Student: What is the target?

Tutor: It is the N-acetyltransferase that acetylates ribosomal protein bS18.

Student: The target sequence is: MRWWDLEPVLELEHELFPEDAWSPGMFWSELAHSRGPGATRRYVVAEAGGRVVGYAGLAAAGGLGDVQTIAVERGQWGTGLGARLLTDLLQHATAFECEEVLLEVRVDNTRAQKLYERFGFEPIGFRRGYYQPGNTDALVMRLTVQGTETTDG

The starting design, a 63-residue minibinder, is: HVHWVILARTRDGRRAVALEVDDDGYILAVLEMPADSEEYREKLRLSDRYSRERGYRSLNFEV

Predicted starting complex, target first:
Amino acid sequence: MRWWDLEPVLELEHELFPEDAWSPGMFWSELAHSRGPGATRRYVVAEAGGRVVGYAGLAAAGGLGDVQTIAVERGQWGTGLGARLLTDLLQHATAFECEEVLLEVRVDNTRAQKLYERFGFEPIGFRRGYYQPGNTDALVMRLTVQGTETTDG
Amino acid sequence: HVHWVILARTRDGRRAVALEVDDDGYILAVLEMPADSEEYREKLRLSDRYSRERGYRSLNFEV
Repeated sequence: MRWWDLEPVLELEHELFPEDAWSPGMFWSELAHSRGPGATRRYVVAEAGGRVVGYAGLAAAGGLGDVQTIAVERGQWGTGLGARLLTDLLQHATAFECEEVLLEVRVDNTRAQKLYERFGFEPIGFRRGYYQPGNTDALVMRLTVQGTETTDG
Repeated sequence: HVHWVILARTRDGRRAVALEVDDDGYILAVLEMPADSEEYREKLRLSDRYSRERGYRSLNFEV
């Protein structure tokens, strides 16, 4: 994600997340930590015909990855783009040496939950009233990154 | 090389946000400064030069 992607990304953010859209400041603060030897972020865009049609972001520190955002414009739903974006983030979670990856998802977002379940994310808890002002709970999901030691032996 | 992009102003217009970017357009740093400062005027000149040389449109967010 480059500085010139901010405007189209924010347009999609407001269309897709009208109640809990990130501010411009949240995006550029994340991007300021995405370059150099101490980088802790991976933010990507998907383009179709030179237009931004999706984006995703990962934070990684201390063996823990966090999927910060994953978004696909409505016209691209059902094309596998969400899975492609998540695949890219998880490849970078491995490169960041993450042992596990966490995310929060709205409990009413069945589409996103099914995507995460297909990748092996499992529910581990809830956060009540996480999404405001709509007062919607978050489902907390976790993936154990392959290549870590397993307990099954 | 590094370049500068004026990104946003605060709603009261008193402060501005500038990005330091590399040649590939990645963000290296974010700076906030008074909109009536010499630093802002310098960053604005550098941002305008970068936009003209590269053909970019300036961003205009509000925060």

Where is the site?

Tutor: It spans the target's helical W3, W4, L6, E7, L10, P24, W28, L31 and A32, and loop residues M1, R2, S34 and R35. All structures and binding outcomes here are computed, not measured. Each step mutates the template, the best design so far.

Student: Binder loop residue D24 forms a backbone hydrogen bond with target R2, and I27 touches target W3, L31 and A32. Does predicted binding survive D to S at position 24 and I to R at position 27 intact?

Tutor: No, predicted binding weakens sharply, and the binder cannot be placed reliably. Arginine may suit that hydrophobic patch poorly, though neither mutation is isolated.

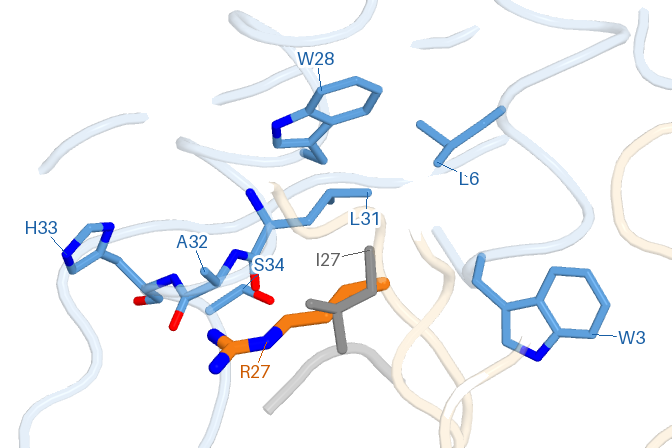
I to R at position 27, overlaid on the template's pose near target W3, L31 and A32, with the old side chain gray, the new orange and the target blue. Dashes in these pictures mark polar contacts in a single prediction; the description keeps to bonds found in a majority of the models.

Student: On the binder's strands, V5 touches target W3 and V17 target W28. After V to L at position 5 and V to F at position 17, how well is it expected to bind?

Tutor: Probably far less well, and no dependable pose emerges. The larger side chains may crowd the tryptophans.

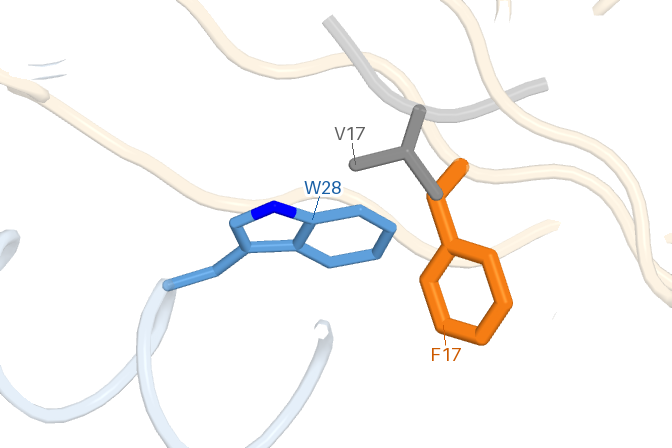
V to F at position 17, beside target W28.

Student: Binder L7 meets target W28, Y26 meets target M1, R2 and R35, and L59 meets target W3 and L6. Are L to Y at position 7, Y to V at position 26 and L to I at position 59 deleterious?

Tutor: Yes, severely in the prediction, which leaves the pose uncertain. Added bulk at 7 or the lost ring at 26 could contribute.

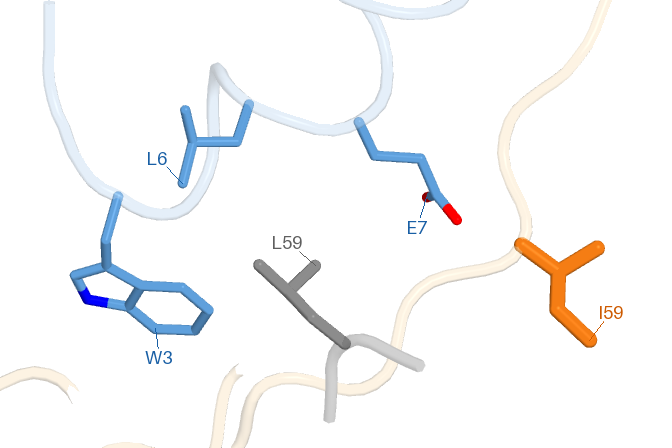
L to I at position 59, overlaid on the template's pose near target W3, L6 and E7.

Student: Binder V17 and L19 flank target W28, while F61 covers target L6, E7, L10, P24 and W28. With V to I at position 17, L to F at position 19 and F to Y at position 61, is the template's modelled binding retained, exceeded or missed?

Tutor: Predicted binding falls far short. F19 keeps target W28, but I17 loses it, and Y61 loses target L6 and E7. The pose shifts: binder D22 gains a backbone hydrogen bond to target W3, while binder V5, A8 and Y26 lose contacts. The combined bulk may displace the sheet.

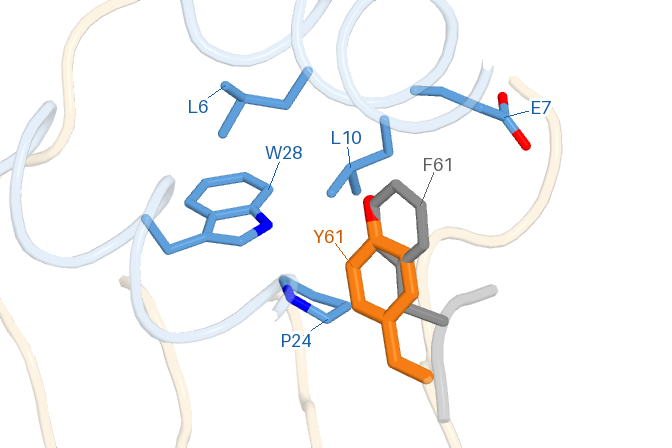
F to Y at position 61, near target L10, P24 and W28.

Student: Binder V21 touches target W3, V30 target W28, and F61 that same broad patch. Is weaker binding predicted with V to N at position 21, V to A at position 30 and F to L at position 61?

Tutor: Yes, much weaker binding is predicted, without a credible pose. Together they probably remove too much hydrophobic surface.

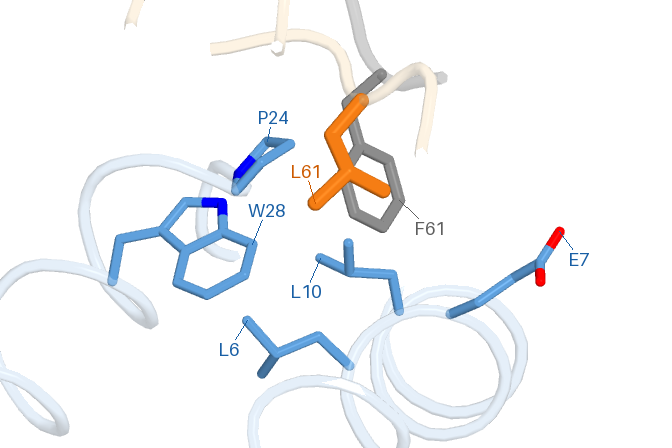
F to L at position 61, near target L6, L10 and W28.

Student: Binder D24 has its backbone bond to target R2. Is computed binding better with D to E at position 24?

Tutor: No, it is predicted to be about the same, so the template stays. E24 trades that bond for a salt bridge with target R35, perhaps an even exchange.

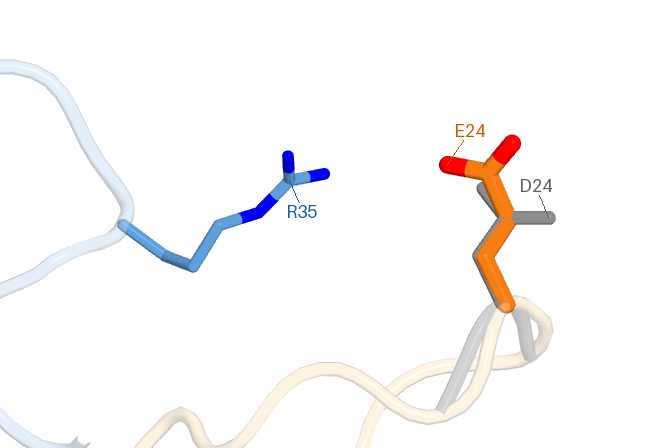
D to E at position 24, beside target R35.

Student: Binder A8 touches target W28, Y56 target W3 and W4, and L59 target W3 and L6. Does modelled binding survive A to P at position 8, Y to R at position 56 and L to Y at position 59?

Tutor: No, computed binding drops steeply, and placement becomes unreliable. Proline lacks the backbone NH that pairs strands, making it one suspect.

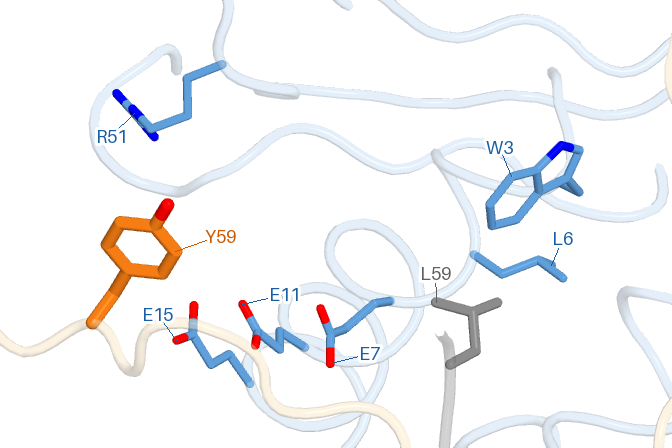
L to Y at position 59, overlaid on the template's pose near target W3, L6 and E7.

Student: Binder V17 meets target W28, G25 hydrogen-bonds backbone to backbone with target W3, and Y26 meets target M1, R2 and R35. How is predicted binding after V to G at position 17, G to A at position 25 and Y to F at position 26?

Tutor: Probably much poorer, with no trustworthy pose. Glycine may destabilize the strand, and alanine may strain the loop.

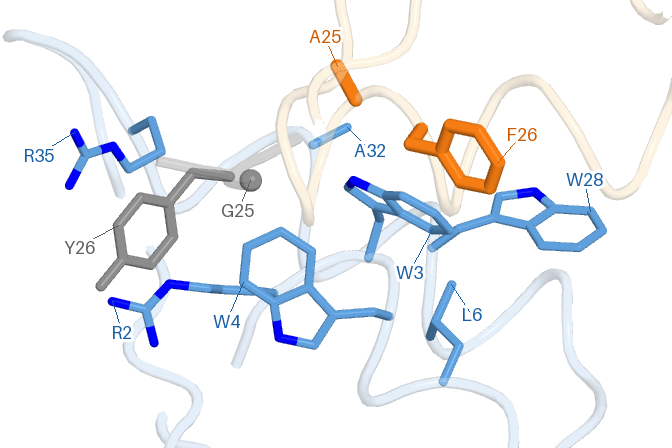
G to A at position 25 and Y to F at position 26, overlaid on the template's pose near target R2, W3 and R35.

Student: Binder A8 rests against target W28, and strand residue L28 grazes target A32 and R35. Are A to N at position 8 and L to I at position 28 deleterious?

Tutor: Yes, they are predicted to be. Neither new residue holds a lasting contact, and polar asparagine may suit the tryptophan poorly.

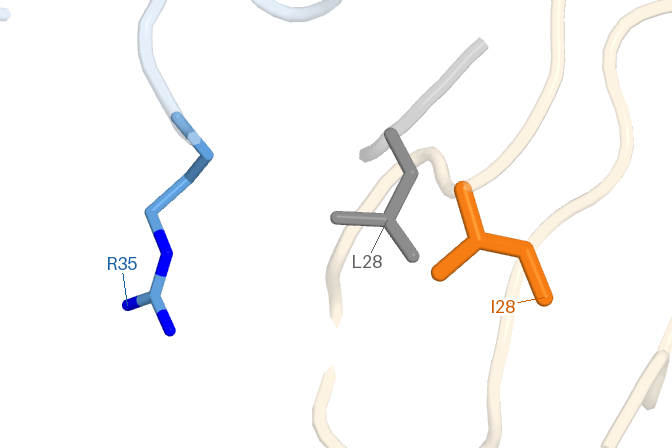
L to I at position 28, near target R35.

Student: Binder D24 bonds to target R2, helix residue S51 has no stable contact, and Y56 touches target W3 and W4. How do D to E at position 24, S to L at position 51 and Y to R at position 56 compare with the template?

Tutor: Predicted binding exceeds it, and this becomes the template. E24 keeps the backbone bond and adds a salt bridge to target R35, L51 reaches target W3, and R56 keeps both tryptophans. Extra hydrophobic cover may help. E24 alone is neutral, so the gain seems to need at least one of the others.

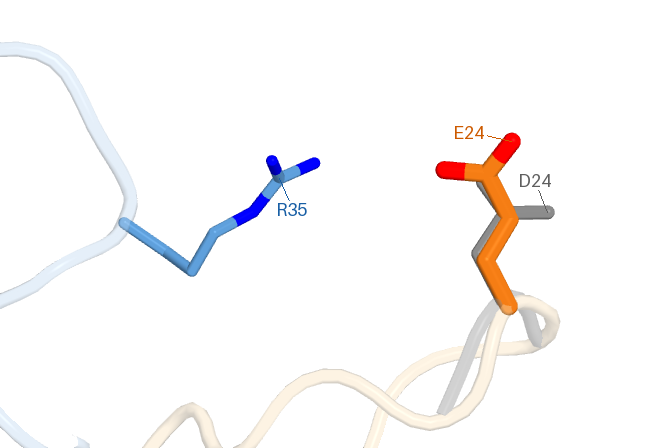
D to E at position 24, beside target R35.

Student: Binder H1, at the chain's start, and E62, on the last strand, make no regular target contact. Is weaker binding expected from H to P at position 1 and E to I at position 62?

Tutor: No, better binding is expected, and both are carried forward. Neither gains a contact, so the interface offers no explanation; isoleucine might stabilize the strand.

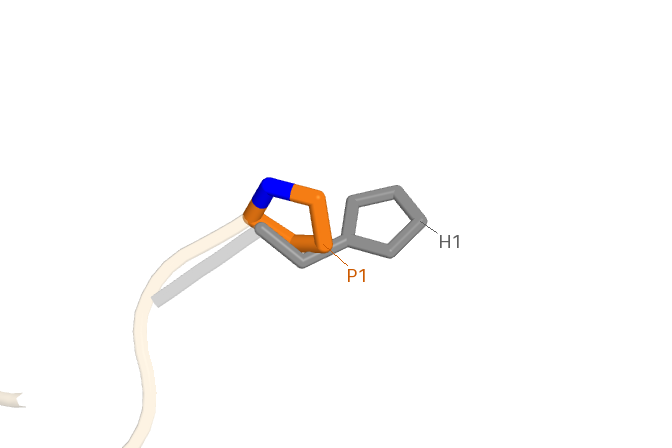
H to P at position 1, with no target residue close enough to draw.

Student: Binder L7, on the first strand, touches target W28. Is modelled binding better with L to A at position 7?

Tutor: Yes, the prediction is better, giving a new template. A7 still touches target W28, and binder F61 picks up a contact with target E7 that the preceding template lacks. A smaller side chain may let the sheet settle closer.

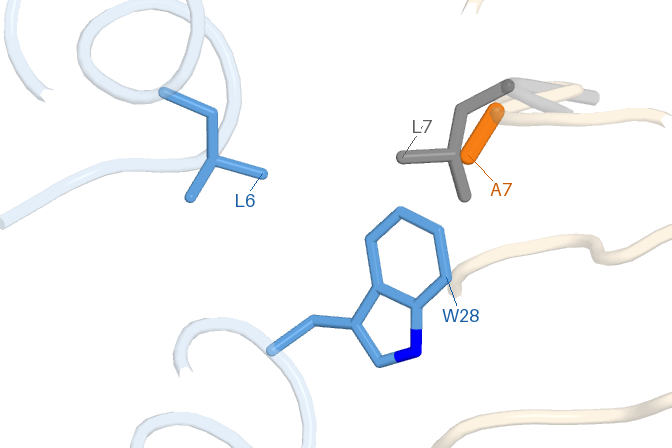
L to A at position 7, near target L6 and W28.

Student: Binder L51 lies against target W3. Does computed binding survive L to I at position 51?

Tutor: Yes, predicted binding is intact, and the template stays. I51 keeps the contact, suggesting either hydrophobic shape serves.

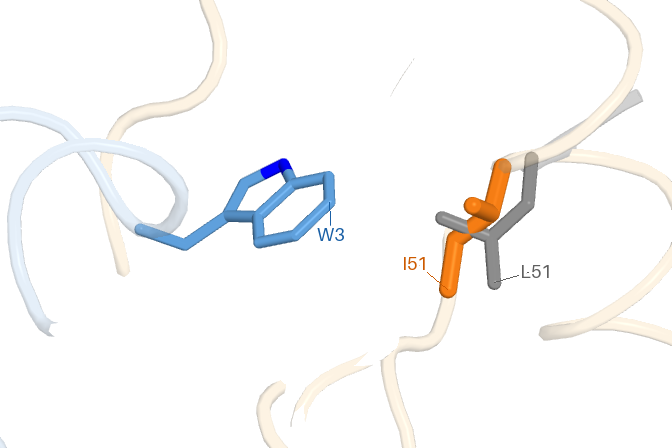
L to I at position 51, beside target W3.

Student: Binder V21 touches target W3, and R56 target W3 and W4. How is predicted binding after V to T at position 21 and R to F at position 56?

Tutor: Probably about as before, so neither is kept. Both contacts persist. Threonine resembles valine in shape, and either a ring or arginine's long side chain can lie against tryptophan.

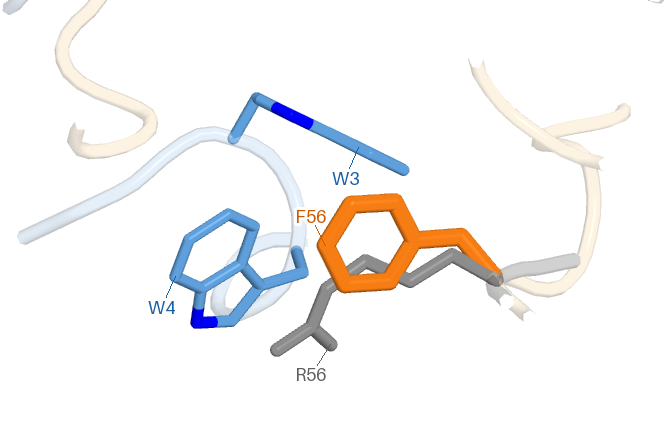
R to F at position 56, beside target W3 and W4.

Student: Binder loop residue L59 now touches target W3 and E7. Is L to G at position 59 deleterious?

Tutor: Yes, in the prediction. G59 only brushes target E7. Binder V63 gains target P24, but binder I27 loses target W28 and binder L28 loses target R35. Removing leucine probably leaves a gap beside target W3.

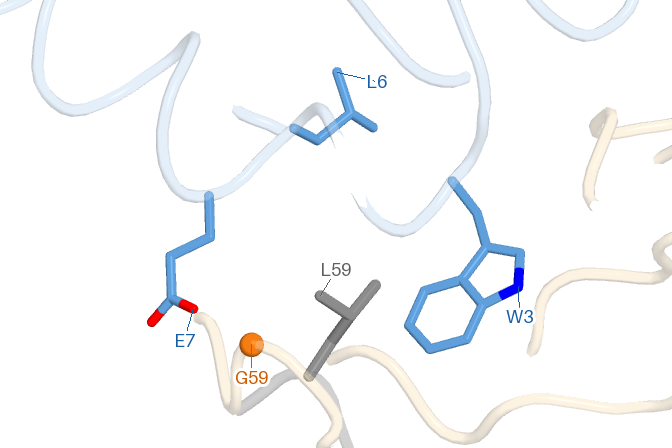
L to G at position 59, near target W3, L6 and E7.

Student: Binder V5 touches target W3. Does V to T at position 5 retain, exceed or fall short of the template's computed binding?

Tutor: It is predicted to retain it, and the template stands. T5 keeps the contact, probably because it has valine's size and branching.

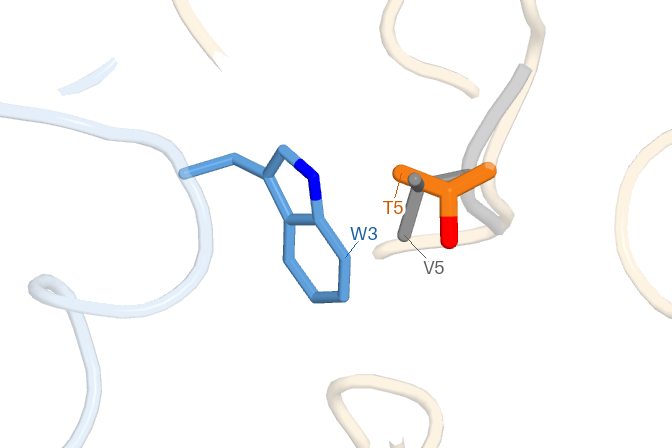
V to T at position 5, beside target W3.

Student: Binder A8 sits against target W28. Is weaker binding predicted with A to W at position 8?

Tutor: Yes, far weaker binding is predicted. W8 still touches target W28, but its bulk probably disturbs the close fit.

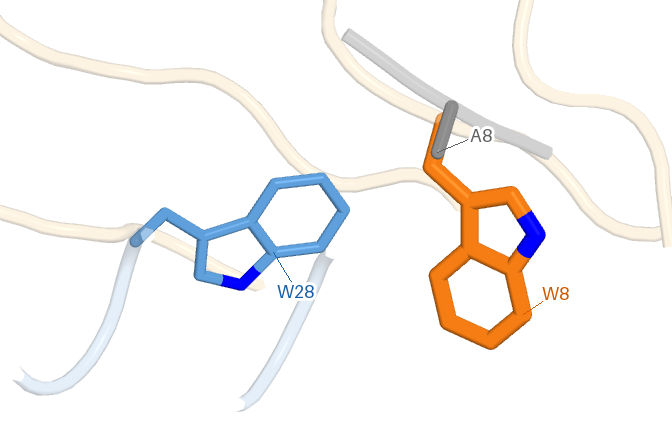
A to W at position 8, beside target W28.

Student: Which design is best overall?

Tutor: The template carrying P1, A7, E24, L51, R56 and I62, predicted with a confident interface to bind far better than the start: PVHWVIAARTRDGRRAVALEVDDEGYILAVLEMPADSEEYREKLRLSDRYLRERGRRSLNFIV

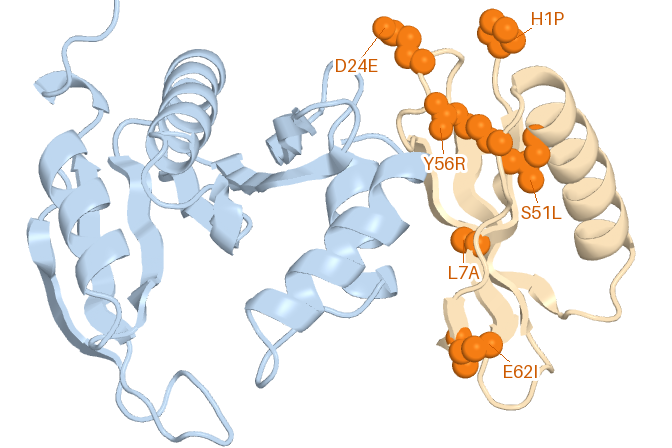
The final complex, with the target pale blue, the binder pale orange and side chains differing from the start as orange spheres.

Student: What does this target want from a binder?

Tutor: The predictions favor close, mostly hydrophobic cover for target W3 and W28. Against target W28, they favor alanine at binder positions 7 and 8, with aliphatic V17, L19, V30 and V63. Around target W3, they favor valine-sized residues at 5 and 21, leucine or isoleucine at 51, a long or aromatic side chain at 56, and L59, with hydrogen bonds from binder G25 and Y50.

Binder I27 spans both tryptophans, F61 covers target L6, E7, L10 and P24, Y26 lies along target M1, R2 and R35, and acidic residues at 22 and 24 pair with target R35. The clearest things to avoid are bulk at 8 and loss of the side chain at 59. Larger residues elsewhere facing target W28, and charge at 27, also look unfavorable, though that evidence comes only from combined mutations.